Scientist: An arginine on a target loop meets two acidic side chains and a tryptophan from our 75-residue minibinder. The target is a putative lipoprotein from Microscilla.

Target sequence: MKKQKGENKMKVKLPLLILALTACTQLHAQTTIYVSKNFEKSGVIEYIHVALTHVSYWSSTNKKYIDLKTKVSPPVGLDTVQFPGSNAVYRIKETRQGLWLSHPNGKKQFFDLLPTTYISKDFEHKGVVEFLEVTGNSTVYKYYTSKNPHRKIQLQTVARDGKKFRFQVKFPGQKATYWLSYTATCDSDILCLHPDGRKQLFKYYYWVEGE

Starting binder: MLEKYGVTEEVFLEFLLIVIGKTLKEEVKLTDEKIEEIIKKAFKYAIKVAKESGEDWTPDDVKNQVLIVVRALIH

Modelled complex:
Amino acid sequence: MKKQKGENKMKVKLPLLILALTACTQLHAQTTIYVSKNFEKSGVIEYIHVALTHVSYWSSTNKKYIDLKTKVSPPVGLDTVQFPGSNAVYRIKETRQGLWLSHPNGKKQFFDLLPTTYISKDFEHKGVVEFLEVTGNSTVYKYYTSKNPHRKIQLQTVARDGKKFRFQVKFPGQKATYWLSYTATCDSDILCLHPDGRKQLFKYYYWVEGE
Amino acid sequence: MLEKYGVTEEVFLEFLLIVIGKTLKEEVKLTDEKIEEIIKKAFKYAIKVAKESGEDWTPDDVKNQVLIVVRALIH
């Protein structure tokens, strides 16, 4: 199967960028999700969602998203958070590996960075969801399906095209290759070009507990 | 530093303007000129932090740092 030679327009001028951005309706594509498990009590799961304009907290004991009051230290980032109705102040620090939350009592809690996930539904088979998961850089992709969610396959990167911000990948032990590229849309989805020329869209998956 | 991961700074900046600029336009109601200013400042600062760290930063590391700085700049 021939590799499709794509002349894409990732090089966009600001007027074109602005036009594309005003056409978008999704507001959550830039949210970073952090997870902490078993911090104080076994079996308790806690999430912190850091969006561009707000921060929310969720715990398995409460099962409700709570918007936190934030204080920032420009240009460094977030500094503190407070729960509604409380004077208790938590220090918050985002790092490359995750998020540190310093409790008022001095305890420090680490939240792991949740990998970014992209989903494609019903492409090969009806009722089957395919996933692409990125774990810390644009070159490390894991693939799995809803039929086998615990068997994640790490794809091998065989080429990069920095001018088009796209990557050529393959499954271990297979010759066929795929091109993965980010779309020039507000969602920043992944377009997968198959060896046979089919295009498969993997949409950015904004995870919300409670499905 | 980004180039060893297969992306140029120019292309990566354009990507950031697309991805982050959507939210700045719609949620923060910033002008196109202000969006460009904020994202370019955040990118410059993220690159500075990465270089001063002495560590190997991936494109995703840089993007996450840009998001952190943008959040601070819009508040």

How do they fit together?

Colleague: Every structure and binding effect here is computed, not measured. That arginine, target Arg96, meets binder Glu55, Trp57 and Asp61. The binder's first helix lies against target Phe165, Tyr182 and Gln30, while its third reaches Leu52 and Glu94. Each design is compared with its parent, the best design so far.

Scientist: What do E26V, E55L and I74G do together?

Colleague: They are predicted to be deleterious. In the parent, loop residue Glu55 forms a salt bridge with target Arg96, Ile74 rests on target Leu52, and Glu26 makes little contact. Losing the bridge and the packing could explain it, but this design cannot be placed reliably, so its contacts are unknown.

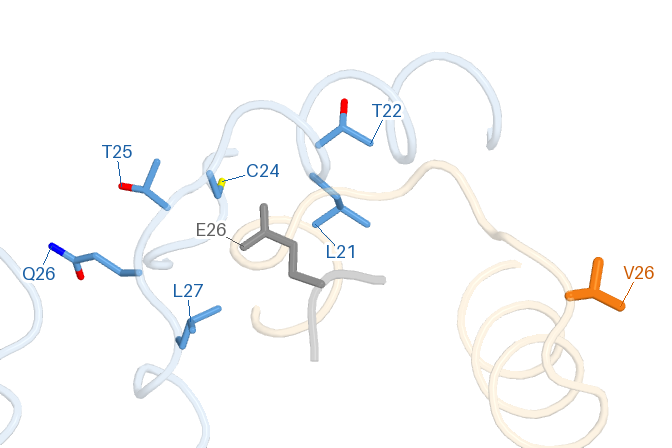
E26V overlaid on the parent's pose, with the old side chain gray, the new one orange, and target residues including Thr22 and Thr25 blue. Throughout, dashed lines are the polar contacts of just the one model drawn; the description keeps to bonds found in a majority of the models.

Scientist: What about E27Q, just after the first helix?

Colleague: That design is predicted to bind more tightly and becomes the parent. Glu27 hydrogen-bonds to target Thr53, whereas Gln27 reaches the backbone of target Leu27. Glutamine is similar in size but uncharged, so this spot may prefer a neutral side chain.

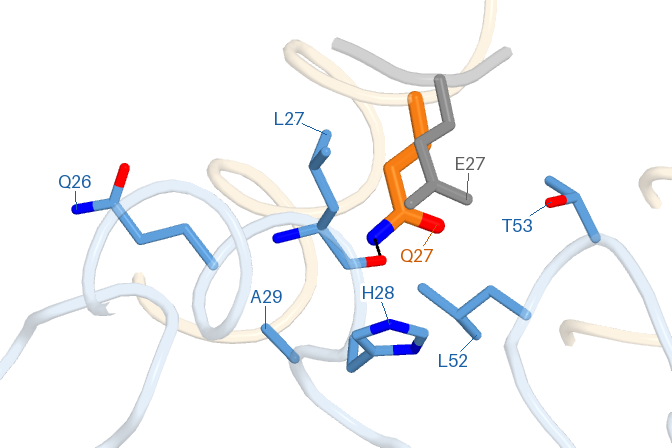
E27Q with target Leu27, Leu52 and Thr53.

Scientist: And N64R, I68K and A72G in the third helix?

Colleague: The predicted binding is much tighter, and all three carry forward. Asn64 has no lasting contact, but Arg64 hydrogen-bonds to the target backbone at Thr95 and Arg96 and leans on Leu113. Lys68 replaces packing against target Glu94 with a bond to its backbone and contact with Val76. Gly72 loses most of alanine's packing. Long donors reaching backbone oxygens plausibly help, though no mutation is isolated.

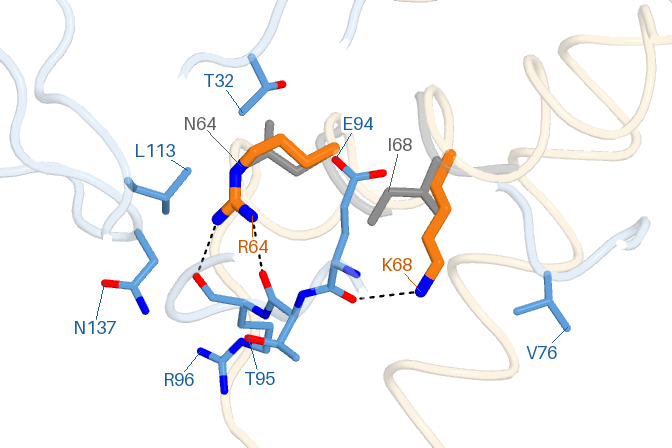
N64R and I68K with target Val76, Glu94, Thr95, Arg96 and Leu113.

Scientist: How do D61A, K63R and R64A fare?

Colleague: They are predicted to be strongly deleterious, so the parent stays. Ala61 gives up the salt bridge to target Arg96, and Ala64 loses arginine's backbone bonds and packing. Position 63 bonds to target Gln30 either way, which makes the two truncations the likelier cause.

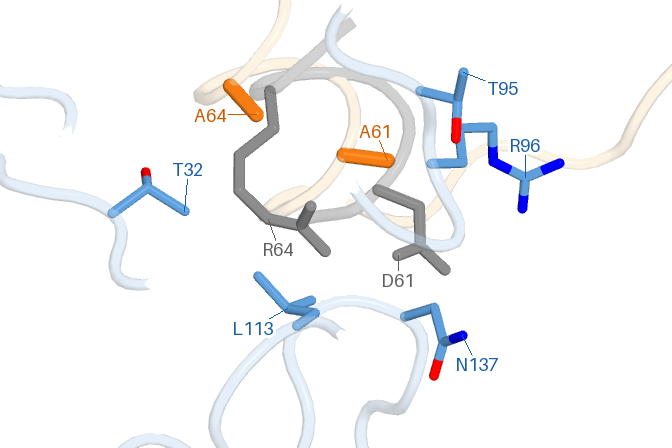
R64A and D61A with target Thr95, Arg96 and Leu113.

Scientist: What happens with V11I, F15S and D60L?

Colleague: This design is predicted to bind much more weakly and is dropped. Phe15 nestles against target Phe165, Tyr182 and Ser188, while serine touches Thr185 instead. Ile11 loses valine's contact with target Lys163, position 60 stays marginal, and the binder shifts. Removing a ring from that aromatic patch is a plausible contributor.

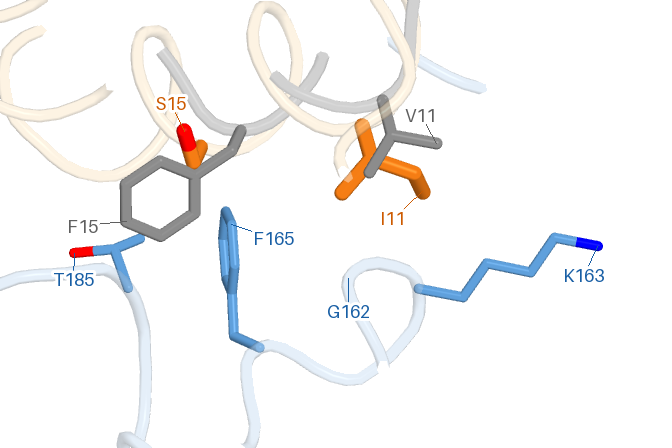
F15S and V11I, with the parent overlaid on the new pose, near target Lys163, Phe165 and Thr185.

Scientist: And V69A in the third helix?

Colleague: It is predicted to be deleterious, so valine stays. Val69 only grazes target Pro75, and alanine has no stable contact, which hardly explains the result. The effect may be indirect, since binder Lys63 also loses its bond to target Gln30.

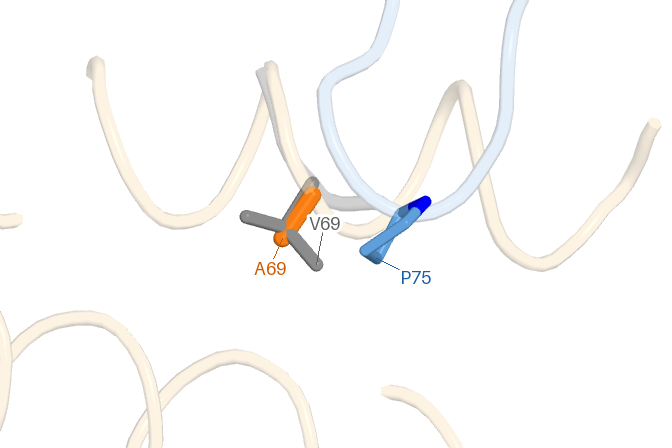
V69A with target Pro75.

Scientist: What does F15Y do?

Colleague: Tighter binding is predicted, and Tyr15 joins the parent. The ring keeps target Phe165 and Tyr182 and trades Ser188 for Thr183. Further along the first helix, Lys22 gains a bond to the backbone of target Cys186 and a salt bridge with Asp187. The benefit may therefore come partly from how the helix settles.

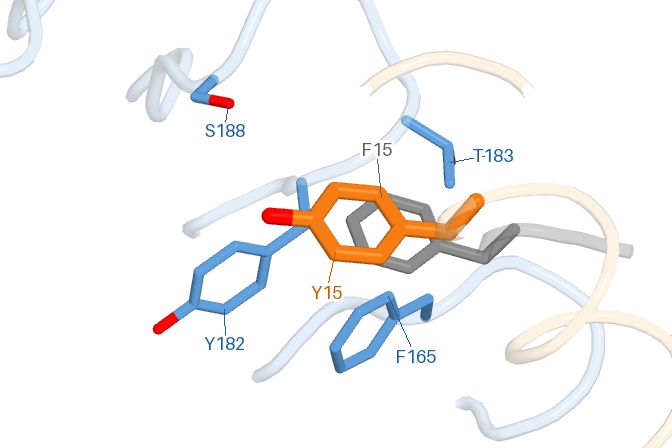
F15Y with target Phe165, Tyr182, Thr183 and Ser188.

Scientist: How about Y5I, I20V and K22Y?

Colleague: Together they are predicted to be strongly deleterious, and none is kept. The parent's Tyr5 and Ile20 only brush the target, but tyrosine at 22 cannot replace lysine's charge pairing with target Asp187. That explanation is tentative, because no dependable bound arrangement emerges.

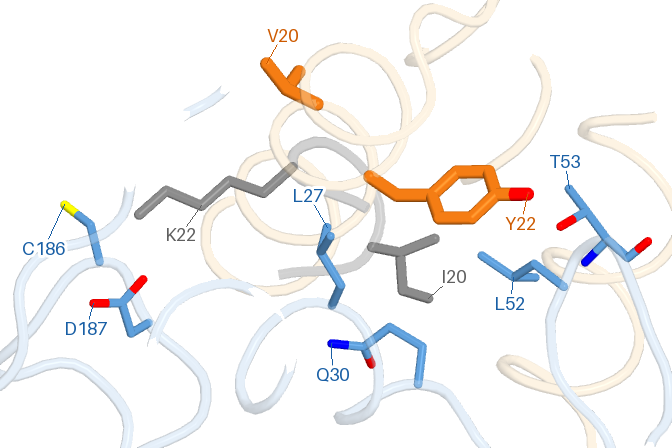
K22Y and I20V overlaid on the parent's pose, near target Gln30, Leu52, Cys186 and Asp187.

Scientist: And K22P alone?

Colleague: That design is predicted to bind far more weakly, so lysine stays. Proline loses the links to target Cys186 and Asp187, and the binder moves. Proline also tends to disrupt helices, so distortion may add to the cost of the missing charge.

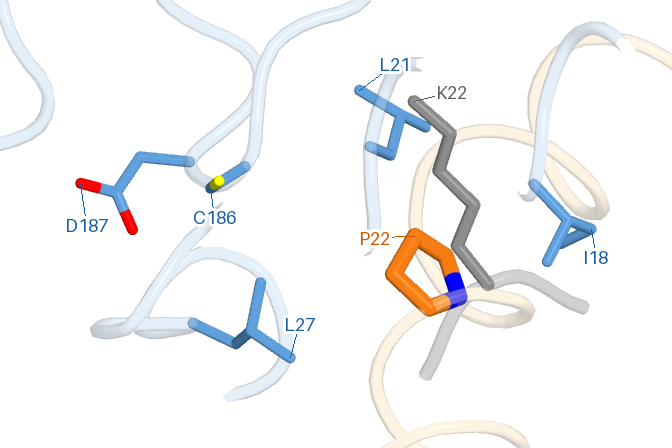
K22P with target Cys186 and Asp187.

Scientist: What about E26Q, at the end of the first helix?

Colleague: It is predicted to be neutral, leaving the parent unchanged. Both side chains lie against target Leu27, a contact that apparently does not depend on the charge.

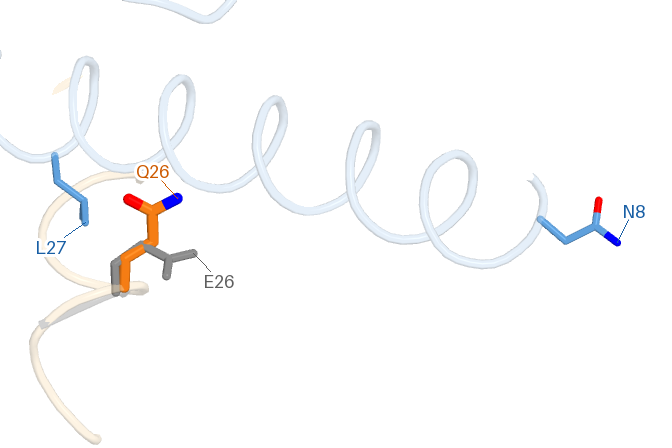
E26Q with target Asn8 and Leu27.

Scientist: How do L24I, Q27E and V70A turn out?

Colleague: Much weaker binding is predicted, and they are discarded. Position 24 still touches target Leu52, but Ala70 no longer reaches it. Position 27 bonds to target Thr53 both before and after in this comparison, so glutamine's partner seems variable. The lost packing and the restored negative charge could both contribute.

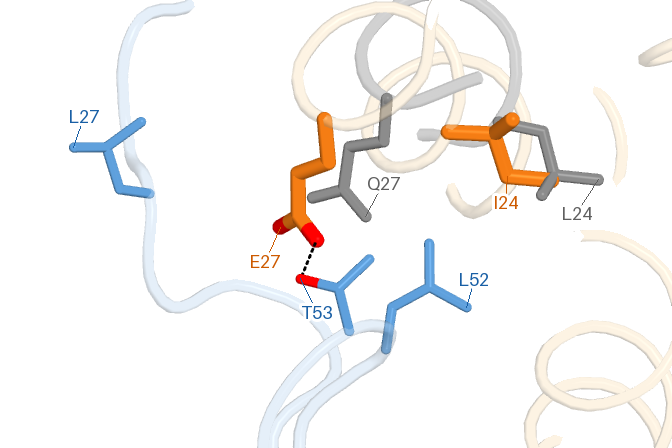
Q27E and L24I with target Leu27, Leu52 and Thr53.

Scientist: What comes of Y5E, E26R and D60F?

Colleague: They are predicted to be beneficial and make the new parent. Asp60, early in the third helix, touches only target Gly136, whereas Phe60 also reaches Val134, Thr139, Phe165 and Tyr182. Position 5 remains peripheral, and Arg26 keeps the contact with target Leu27. Filling that largely nonpolar patch is the likeliest reason, although D60F is not tested alone.

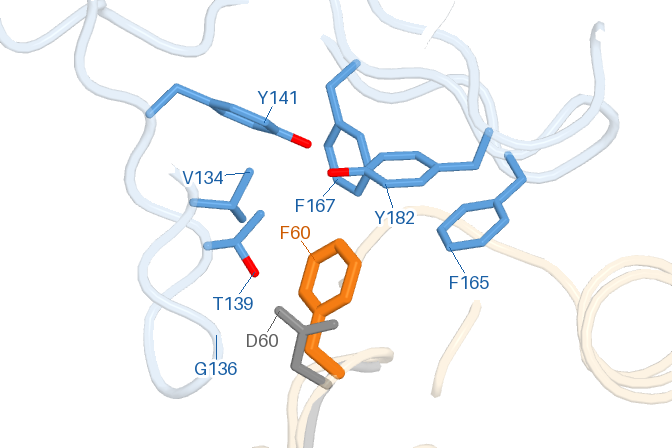
D60F with target Val134, Gly136, Thr139, Phe165 and Tyr182.

Scientist: And R26Y, Q27H and D61Y?

Colleague: The design is predicted to bind much more weakly and is set aside. In the parent, Arg26 and Gln27 engage target Leu27, and Asp61 pairs with target Arg96. Tyrosine cannot supply that salt bridge, which may matter, but the binder's placement is too uncertain to assign new contacts.

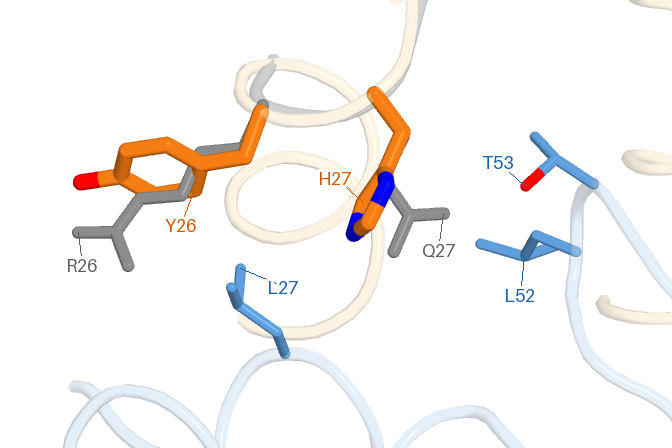
Q27H and R26Y overlaid on the parent's pose, near target Leu27, Leu52 and Thr53.

Scientist: What does Q27V do?

Colleague: Predicted binding is about the same, so glutamine stays. Valine exchanges the bond to the backbone of target Leu27 for packing against Thr53. This suggests that the benefit of E27Q comes more from removing the acid than from a particular hydrogen bond.

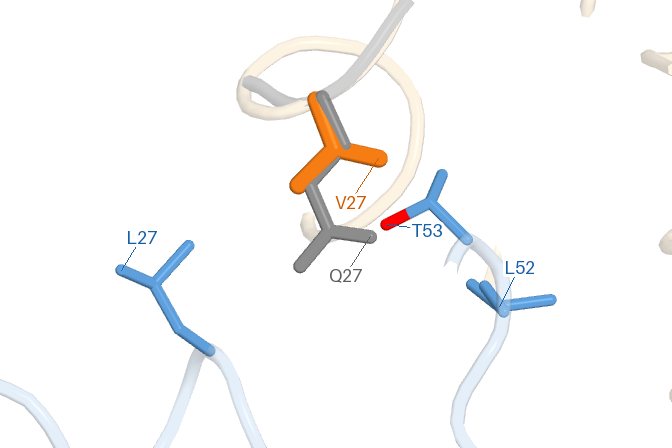
Q27V with target Leu27, Leu52 and Thr53.

Scientist: And I20Q in the first helix?

Colleague: It is predicted to be deleterious and is not kept. Ile20 skims target Gln30 and Leu52. Glutamine sits against Gln30, but binder Val19 loses its backbone hydrogen bond to that residue. The new contact may displace a more useful one.

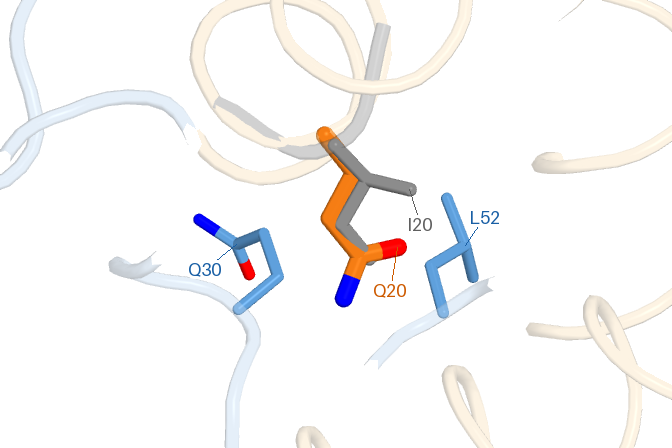
I20Q with target Gln30 and Leu52.

Scientist: Which design is best overall?

Colleague: The one carrying Y5E, F15Y, E26R, E27Q, D60F, N64R, I68K and A72G. It is predicted to bind much more tightly than the starting binder, with a confidently modelled interface.

Its sequence: MLEKEGVTEEVFLEYLLIVIGKTLKRQVKLTDEKIEEIIKKAFKYAIKVAKESGEDWTPFDVKRQVLKVVRGLIH

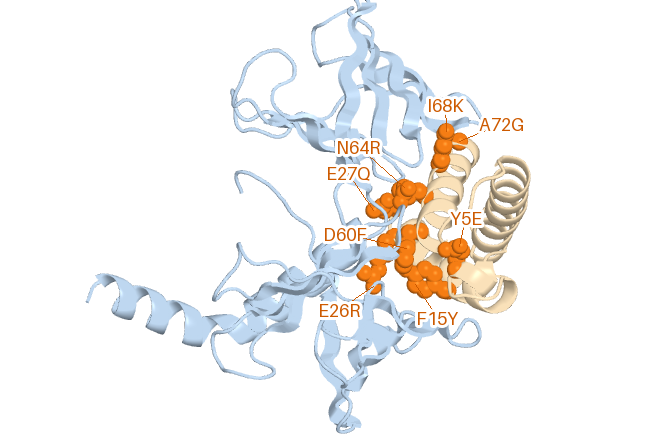
The final complex, with the target pale blue, the binder pale orange, and side chains that differ from the start as orange spheres.

Scientist: So what does this target want from a binder?

Colleague: The predictions favor aromatic rings at binder positions 15 and 60, against target Phe165 and Tyr182. They favor acids at 55 and 61 around target Arg96, lysine at 22 for target Asp187, and long basic side chains at 64 and 68 that reach the target backbone from Glu94 to Arg96. Nonpolar side chains at 24 and 70 cover target Leu52, and position 27 suits uncharged glutamine or valine. Many of these preferences rest on combined mutations.

The predictions argue against proline at 22, glutamate at 27, and trimming the side chains that reach the aromatic patch or Arg96. They also favor keeping Ile20 and Val69, even though both have little direct contact with the target.